Scientist: The surface this nanobody covers is mostly helical, with hydrophobic side chains bordered by charged and polar ones. It belongs to a Fido domain-containing protein from Streptomyces.

The target sequence is MFGAELYPTLHDKAAALLHSVARNHALIDGNKRTAWLAMRVFLRFNGAGADTAPPPVSVAGPFVEEVAQDLLDVPAIAKRLSDWFPLP

The starting nanobody is EVQLVESGGGLVQPGGSLRLSCAASGYTGGIILSGWYRQAPGKGREFVAAIVSTGVTIYADSVKGRFTISRDNSKNTVYLQMNSLRAEDTAVYYCAAGDTSDELKEYWGQGTQVTVSS

Predicted structure:
Amino acid sequence: MFGAELYPTLHDKAAALLHSVARNHALIDGNKRTAWLAMRVFLRFNGAGADTAPPPVSVAGPFVEEVAQDLLDVPAIAKRLSDWFPLP
Amino acid sequence: EVQLVESGGGLVQPGGSLRLSCAASGYTGGIILSGWYRQAPGKGREFVAAIVSTGVTIYADSVKGRFTISRDNSKNTVYLQMNSLRAEDTAVYYCAAGDTSDELKEYWGQGTQVTVSS
């Protein structure tokens, strides 16, 4: 496996954080909710998504499940986050 | 209500080190993410580092490898160990914390000055 893994944008960093927490097997129960909320707080500290409603649980839940199952890479996660929580 | 108080700032020469502390008081049971931000004169607030209650960390690219964020839950204190300091690290450093509630409450400290100069 090659290449440097870089998280240059805010949403790349948020995606990396969400991915890391959701995939952390040491926190079997509640990992997905913790991962989602930590990502939300991170983006809010940086002003992302201030003018938009977050997705409903019926959308967010399956998304975080995909992340937890390693079905999305960091760039794909970042793209979805940027759509839901844009910078102003 | 949570209160955050930063300490450990000061004047240091390039290449030097400082350790910042952020002590939290009040009701802290809902905090899921803590972090450090900085603001240089005339610039916007810039993300530096964050730590999740699980121990997962994330860093700004400009500080990765030089700064380390850590937490001591027994003291409700978050630390930022800053090594290999450069002039561009000069800023007021702010501690921030966010809770686990759906309200996404944010808490910020008052800041501590870090100056890197010969």

Colleague: Every structure and every effect on binding here is a computational judgment, not a measurement. Numbering runs sequentially along each chain, without an antibody scheme.

Scientist: With Thr100Val in the binder's CDR3, would it hold the target more firmly?

Colleague: No, about as firmly as before, by prediction. Threonine only grazes target Leu37, while valine, with a methyl in place of the hydroxyl, rests against it. That brings no evident gain, so the starting design remains the parent, the one each candidate is built from and compared with.

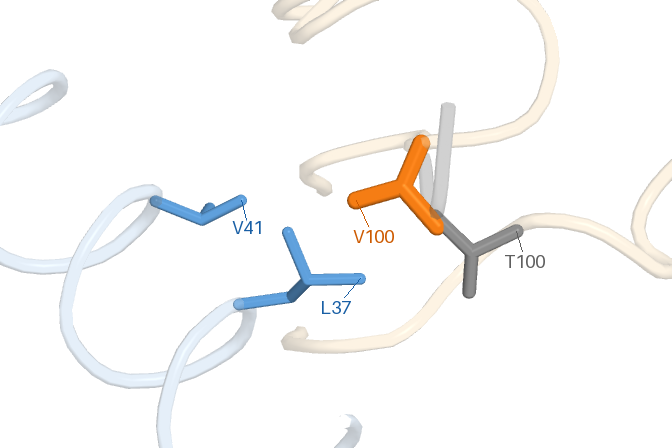
Thr100Val beside target Leu37 and Val41, with the old side chain gray, the new one orange and target residues blue. These views use one predicted model apiece and draw its polar contacts as dashes; the text counts only contacts that most of the models share.

Scientist: What is your estimate for Ala97Val with Glu106Gln, both in CDR3?

Colleague: Binding is preserved, by this estimate. Binder residue 97 skims target Phe45 either way. Gln106 keeps glutamate's contact with that ring and adds a hydrogen bond to the backbone of target Arg44, but binder Leu104 loses target Arg40. These shifts may offset each other, and the parent stays.

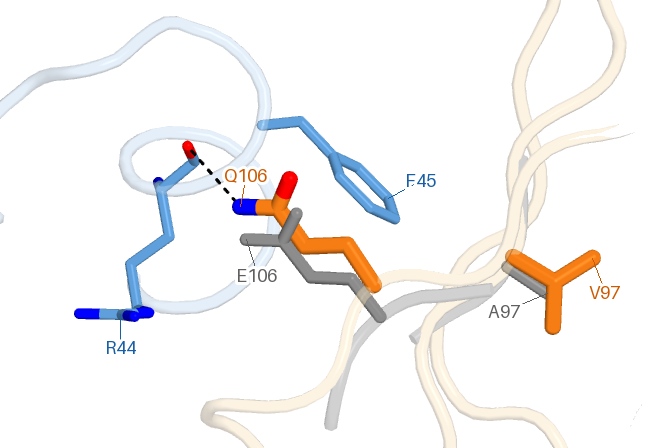
Ala97Val and Glu106Gln with target Arg44 and Phe45.

Scientist: Is Ile58Leu, in CDR2, a good or bad idea for binding?

Colleague: Good; predicted affinity rises. Isoleucine lies against target Tyr7 and Lys13. Leucine keeps both and reaches target Leu17 and Phe42, while binder Leu33 also picks up Leu17. Branching farther from the backbone probably suits this hydrophobic patch. This candidate becomes the parent.

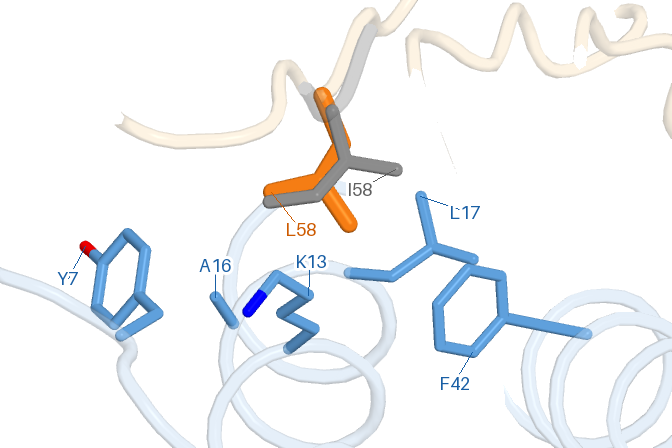
Ile58Leu among target Tyr7, Lys13, Leu17 and Phe42.

Scientist: Would you keep or drop Leu58Tyr at that same position?

Colleague: Drop it; modelled binding suffers badly. Tyrosine touches target Ala16 and Leu17 but gives up Tyr7, Lys13 and Phe42. Binder Leu33, Phe47 and Val56 also lose target Leu17, Lys13 and Ser20, respectively. The rigid ring seems too bulky to sit where leucine does.

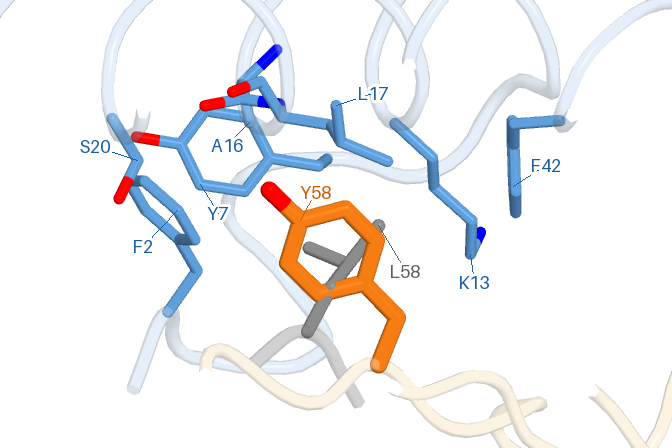
Leu58Tyr with target Tyr7, Lys13, Ala16, Leu17 and Phe42.

Scientist: Would Ala96Trp, at the base of CDR3, bind better or worse than the parent?

Colleague: Far worse, in the prediction. Both side chains meet target Phe45, but with tryptophan present, binder Leu33 loses that ring. Several binder residues share Phe45, so a large newcomer probably crowds them. Alanine stays.

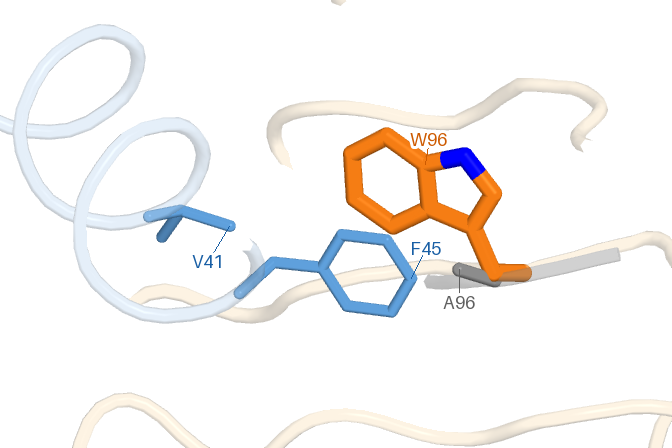
Ala96Trp beside target Val41 and Phe45.

Scientist: Would Leu104Ile in CDR3 give a firmer hold?

Colleague: Yes, the computed hold is firmer. Either isomer contacts target Arg40, Val41 and Arg44. Nearby, binder Glu106 gains packing and a salt bridge with Arg44, while binder Ile32 loses target Ala38. Isoleucine may seat the loop better, though its own contacts don't explain the gain. This is the new parent.

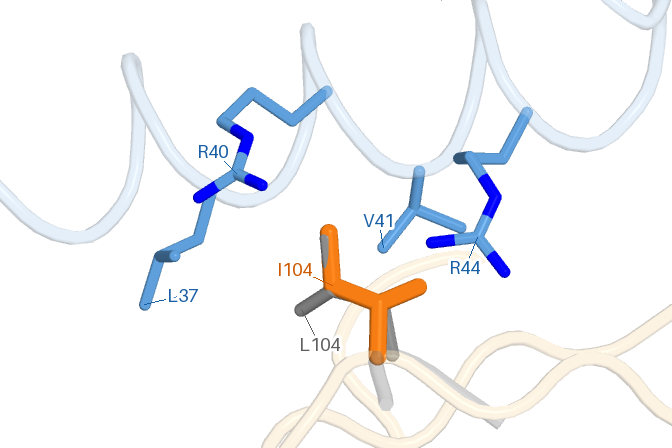
Leu104Ile with target Leu37, Arg40, Val41 and Arg44.

Scientist: On this parent, does Thr100Val strengthen, weaken or preserve binding?

Colleague: It is predicted to preserve it. Threonine now rests on target Leu37 already, and the similarly shaped valine does the same. The parent is unchanged.

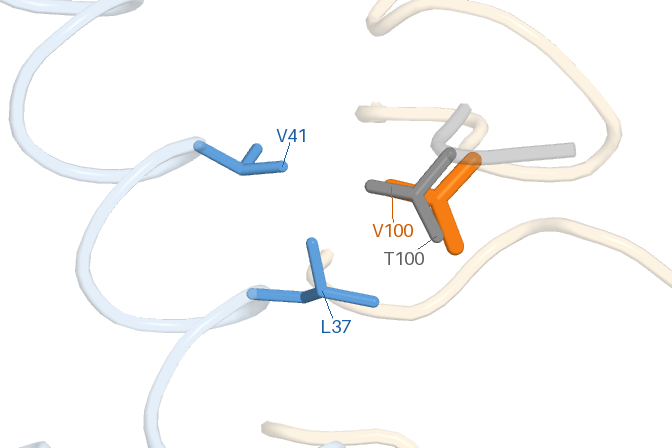
Thr100Val near target Leu37 and Val41.

Scientist: Are Ala97Ser and Glu106Ile, together in CDR3, a good or bad idea?

Colleague: Good; expected affinity goes up. Ser97, like alanine, only brushes target Phe45. Ile106 still lies against target Arg44 and Phe45 but cannot form the salt bridge, and binder Leu58 loses target Leu17. A hydrophobic side chain may suit the ring and arginine's carbon stem, while an exposed salt bridge often contributes little. Neither replacement can take the credit alone, and both pass into the parent.

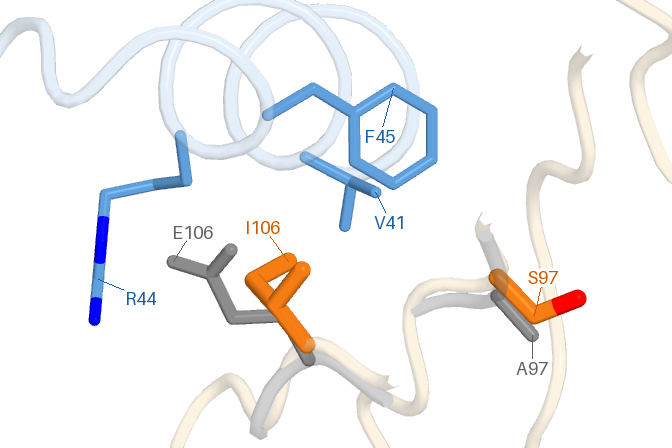
Ala97Ser and Glu106Ile with target Val41, Arg44 and Phe45.

Scientist: Would you keep Ser97Gly with Thr100Tyr in that loop?

Colleague: It could go either way; predicted binding hardly shifts. Binder residue 97 remains marginal to target Phe45, and Tyr100 meets target Leu37 just as threonine does. The larger ring finds no new partner, so the parent stays.

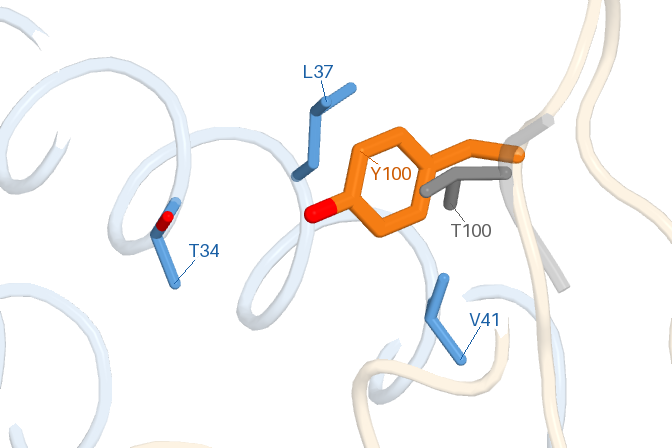
Thr100Tyr with target Thr34, Leu37 and Val41.

Scientist: Would Leu58Asn in CDR2 with Ser97Tyr in CDR3 bind better or worse?

Colleague: Much worse than the parent, as modelled. Asparagine abandons leucine's contacts with target Tyr7, Lys13 and Phe42 and merely grazes Ala16 and Leu17. Tyr97 makes as little contact with target Phe45 as serine does. A polar amide on a hydrophobic patch is the likelier cause, but the tyrosine could contribute. Neither is kept.

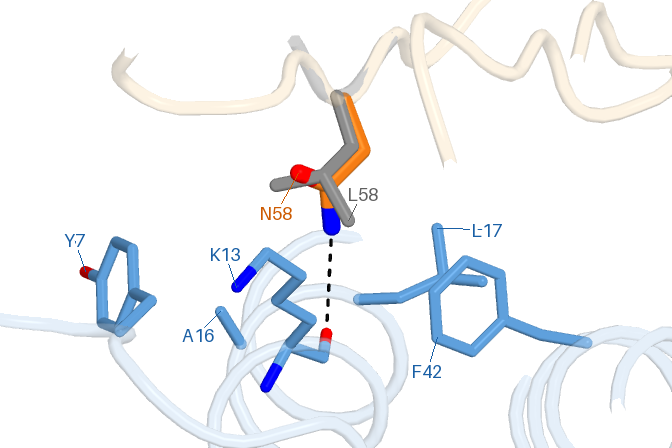
Leu58Asn among target Tyr7, Lys13, Ala16, Leu17 and Phe42.

Scientist: Would the binder grip more firmly with Leu33Arg in CDR1?

Colleague: No, far less firmly, by prediction. Leucine nestles among target Leu17, Val41, Phe42 and Phe45. With arginine, the binder cannot be placed reliably, so there are no new contacts to describe. Burying a long, charged side chain there is presumably costly. Leucine stays.

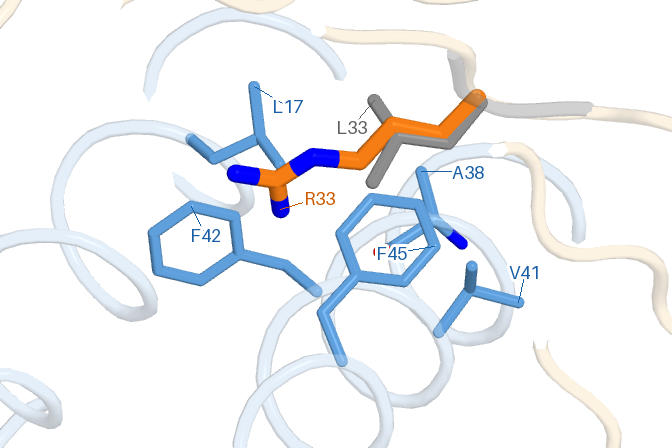
Leu33Arg, overlaid on the parent's pose, with target Leu17, Val41, Phe42 and Phe45.

Scientist: How do you estimate Ser53Asp, in CDR2, affects binding?

Colleague: The estimate is essentially unchanged. Serine and aspartate both just skim target Thr34, so the charge can probably stay in water. Binder Leu58 regains target Leu17 without apparent benefit, and the parent stands.

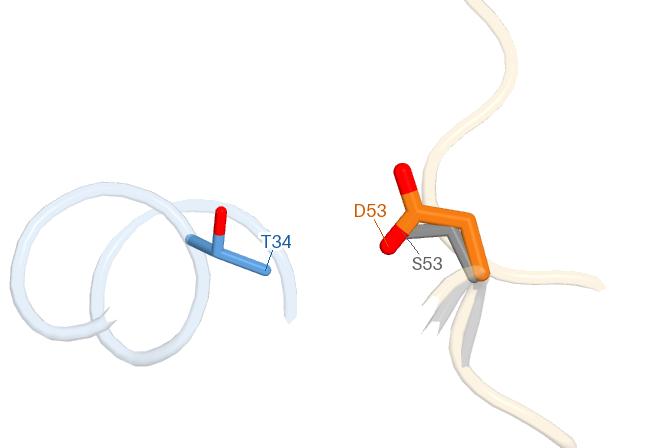
Ser53Asp beside target Thr34.

Scientist: And Ser97Gly by itself in CDR3, good idea or bad?

Colleague: Neither; computed binding holds steady. Contact with target Phe45 is minimal before and after, which suggests the binder gets little from serine's hydroxyl. The parent retains serine.

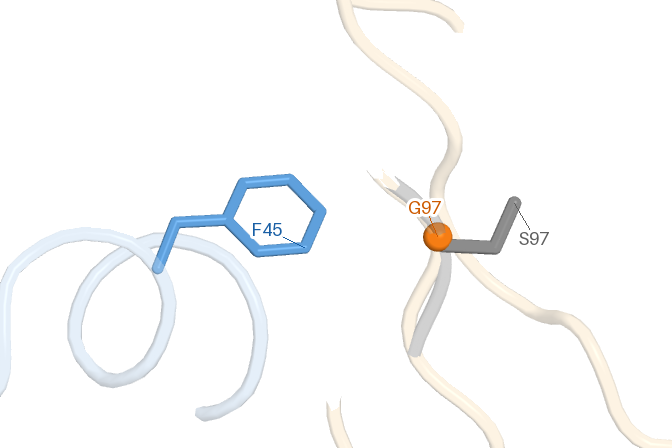
Ser97Gly beside target Phe45.

Scientist: Would you keep or drop Gly98Leu, next door in CDR3?

Colleague: Drop it; predicted binding falls sharply. Glycine lightly touches target Val41 and Phe45, and with leucine no trustworthy bound arrangement emerges. There may be no room for a side chain, or the loop may need a backbone shape that glycine allows.

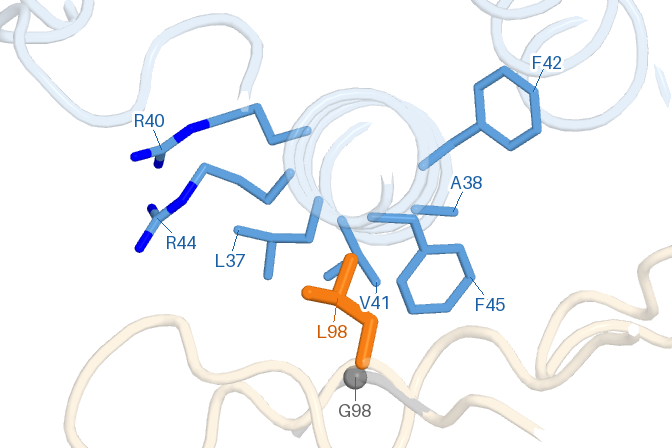
Gly98Leu, overlaid on the parent's pose, with target Leu37, Val41, Phe42 and Phe45.

Scientist: With Ser97 and Ile106 in the binder, would Thr100Val be better or worse?

Colleague: About the same, in the model. Both residues lean on target Leu37, and removing the hydroxyl again seems immaterial. Threonine stays.

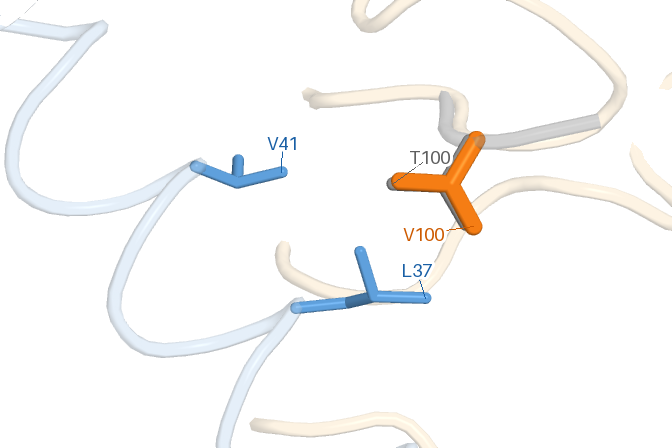
Thr100Val alongside target Leu37 and Val41.

Scientist: Would Leu33Asp in CDR1 tighten the hold?

Colleague: No, the predicted hold is far weaker, so it is dropped. Leucine's fit against target Leu17, Val41, Phe42 and Phe45 gives way to an uncertain placement of the binder. Since short, negative aspartate fares as poorly as long, positive arginine, the likely problem is trading hydrophobic packing for buried charge.

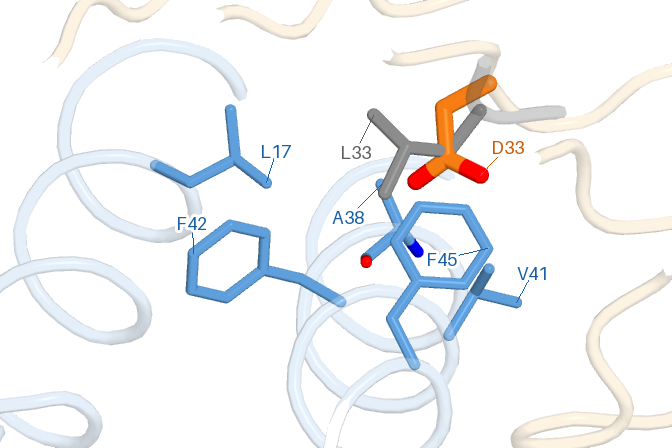
Leu33Asp, overlaid on the parent's pose, with target Leu17, Val41, Phe42 and Phe45.

Scientist: Which design comes out best overall?

Colleague: The one carrying Ile58Leu, Ala97Ser, Leu104Ile and Glu106Ile. It is predicted to bind far better than the starting nanobody, with a confidently modelled interface.

Its sequence is EVQLVESGGGLVQPGGSLRLSCAASGYTGGIILSGWYRQAPGKGREFVAAIVSTGVTLYADSVKGRFTISRDNSKNTVYLQMNSLRAEDTAVYYCASGDTSDEIKIYWGQGTQVTVSS

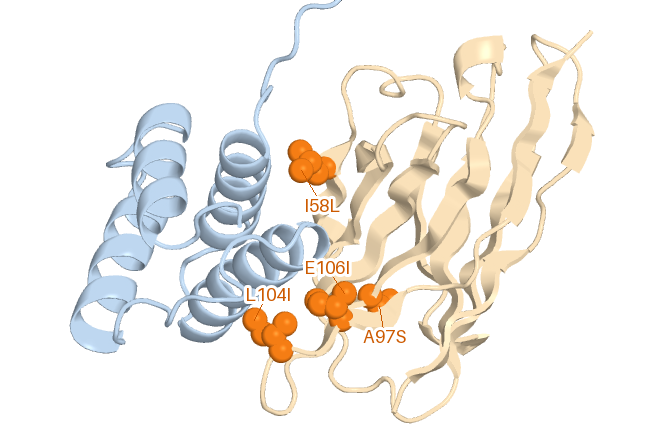
The whole final complex, with the target pale blue, the binder pale orange and side chains that differ from the start as orange spheres.

Scientist: So what does this target want from a binder?

Colleague: The predictions favor well-fitted aliphatic side chains over its hydrophobic face. That means leucine at binder position 33, against target Leu17, Val41, Phe42 and Phe45, and leucine at 58, against target Tyr7, Lys13 and Phe42. They favor isoleucine at 104, across target Arg40, Val41 and Arg44, and probably at 106, on Arg44 and Phe45, though that one arrives together with Ser97.

Binder Ile32, Phe47, Val52, Val56 and Trp108 add packing, and binder Tyr37 hydrogen-bonds to target Asn46, but their importance is untested. Binder positions 53 and 100 tolerate the replacements tried, and 97 accepts small residues, with no evident gain on their own.

The predictions favor keeping binder Ala96 and Gly98 small, and avoiding charge at 33 and a bulky ring or, probably, a polar amide at 58. On this surface, shape appears to matter more than added size.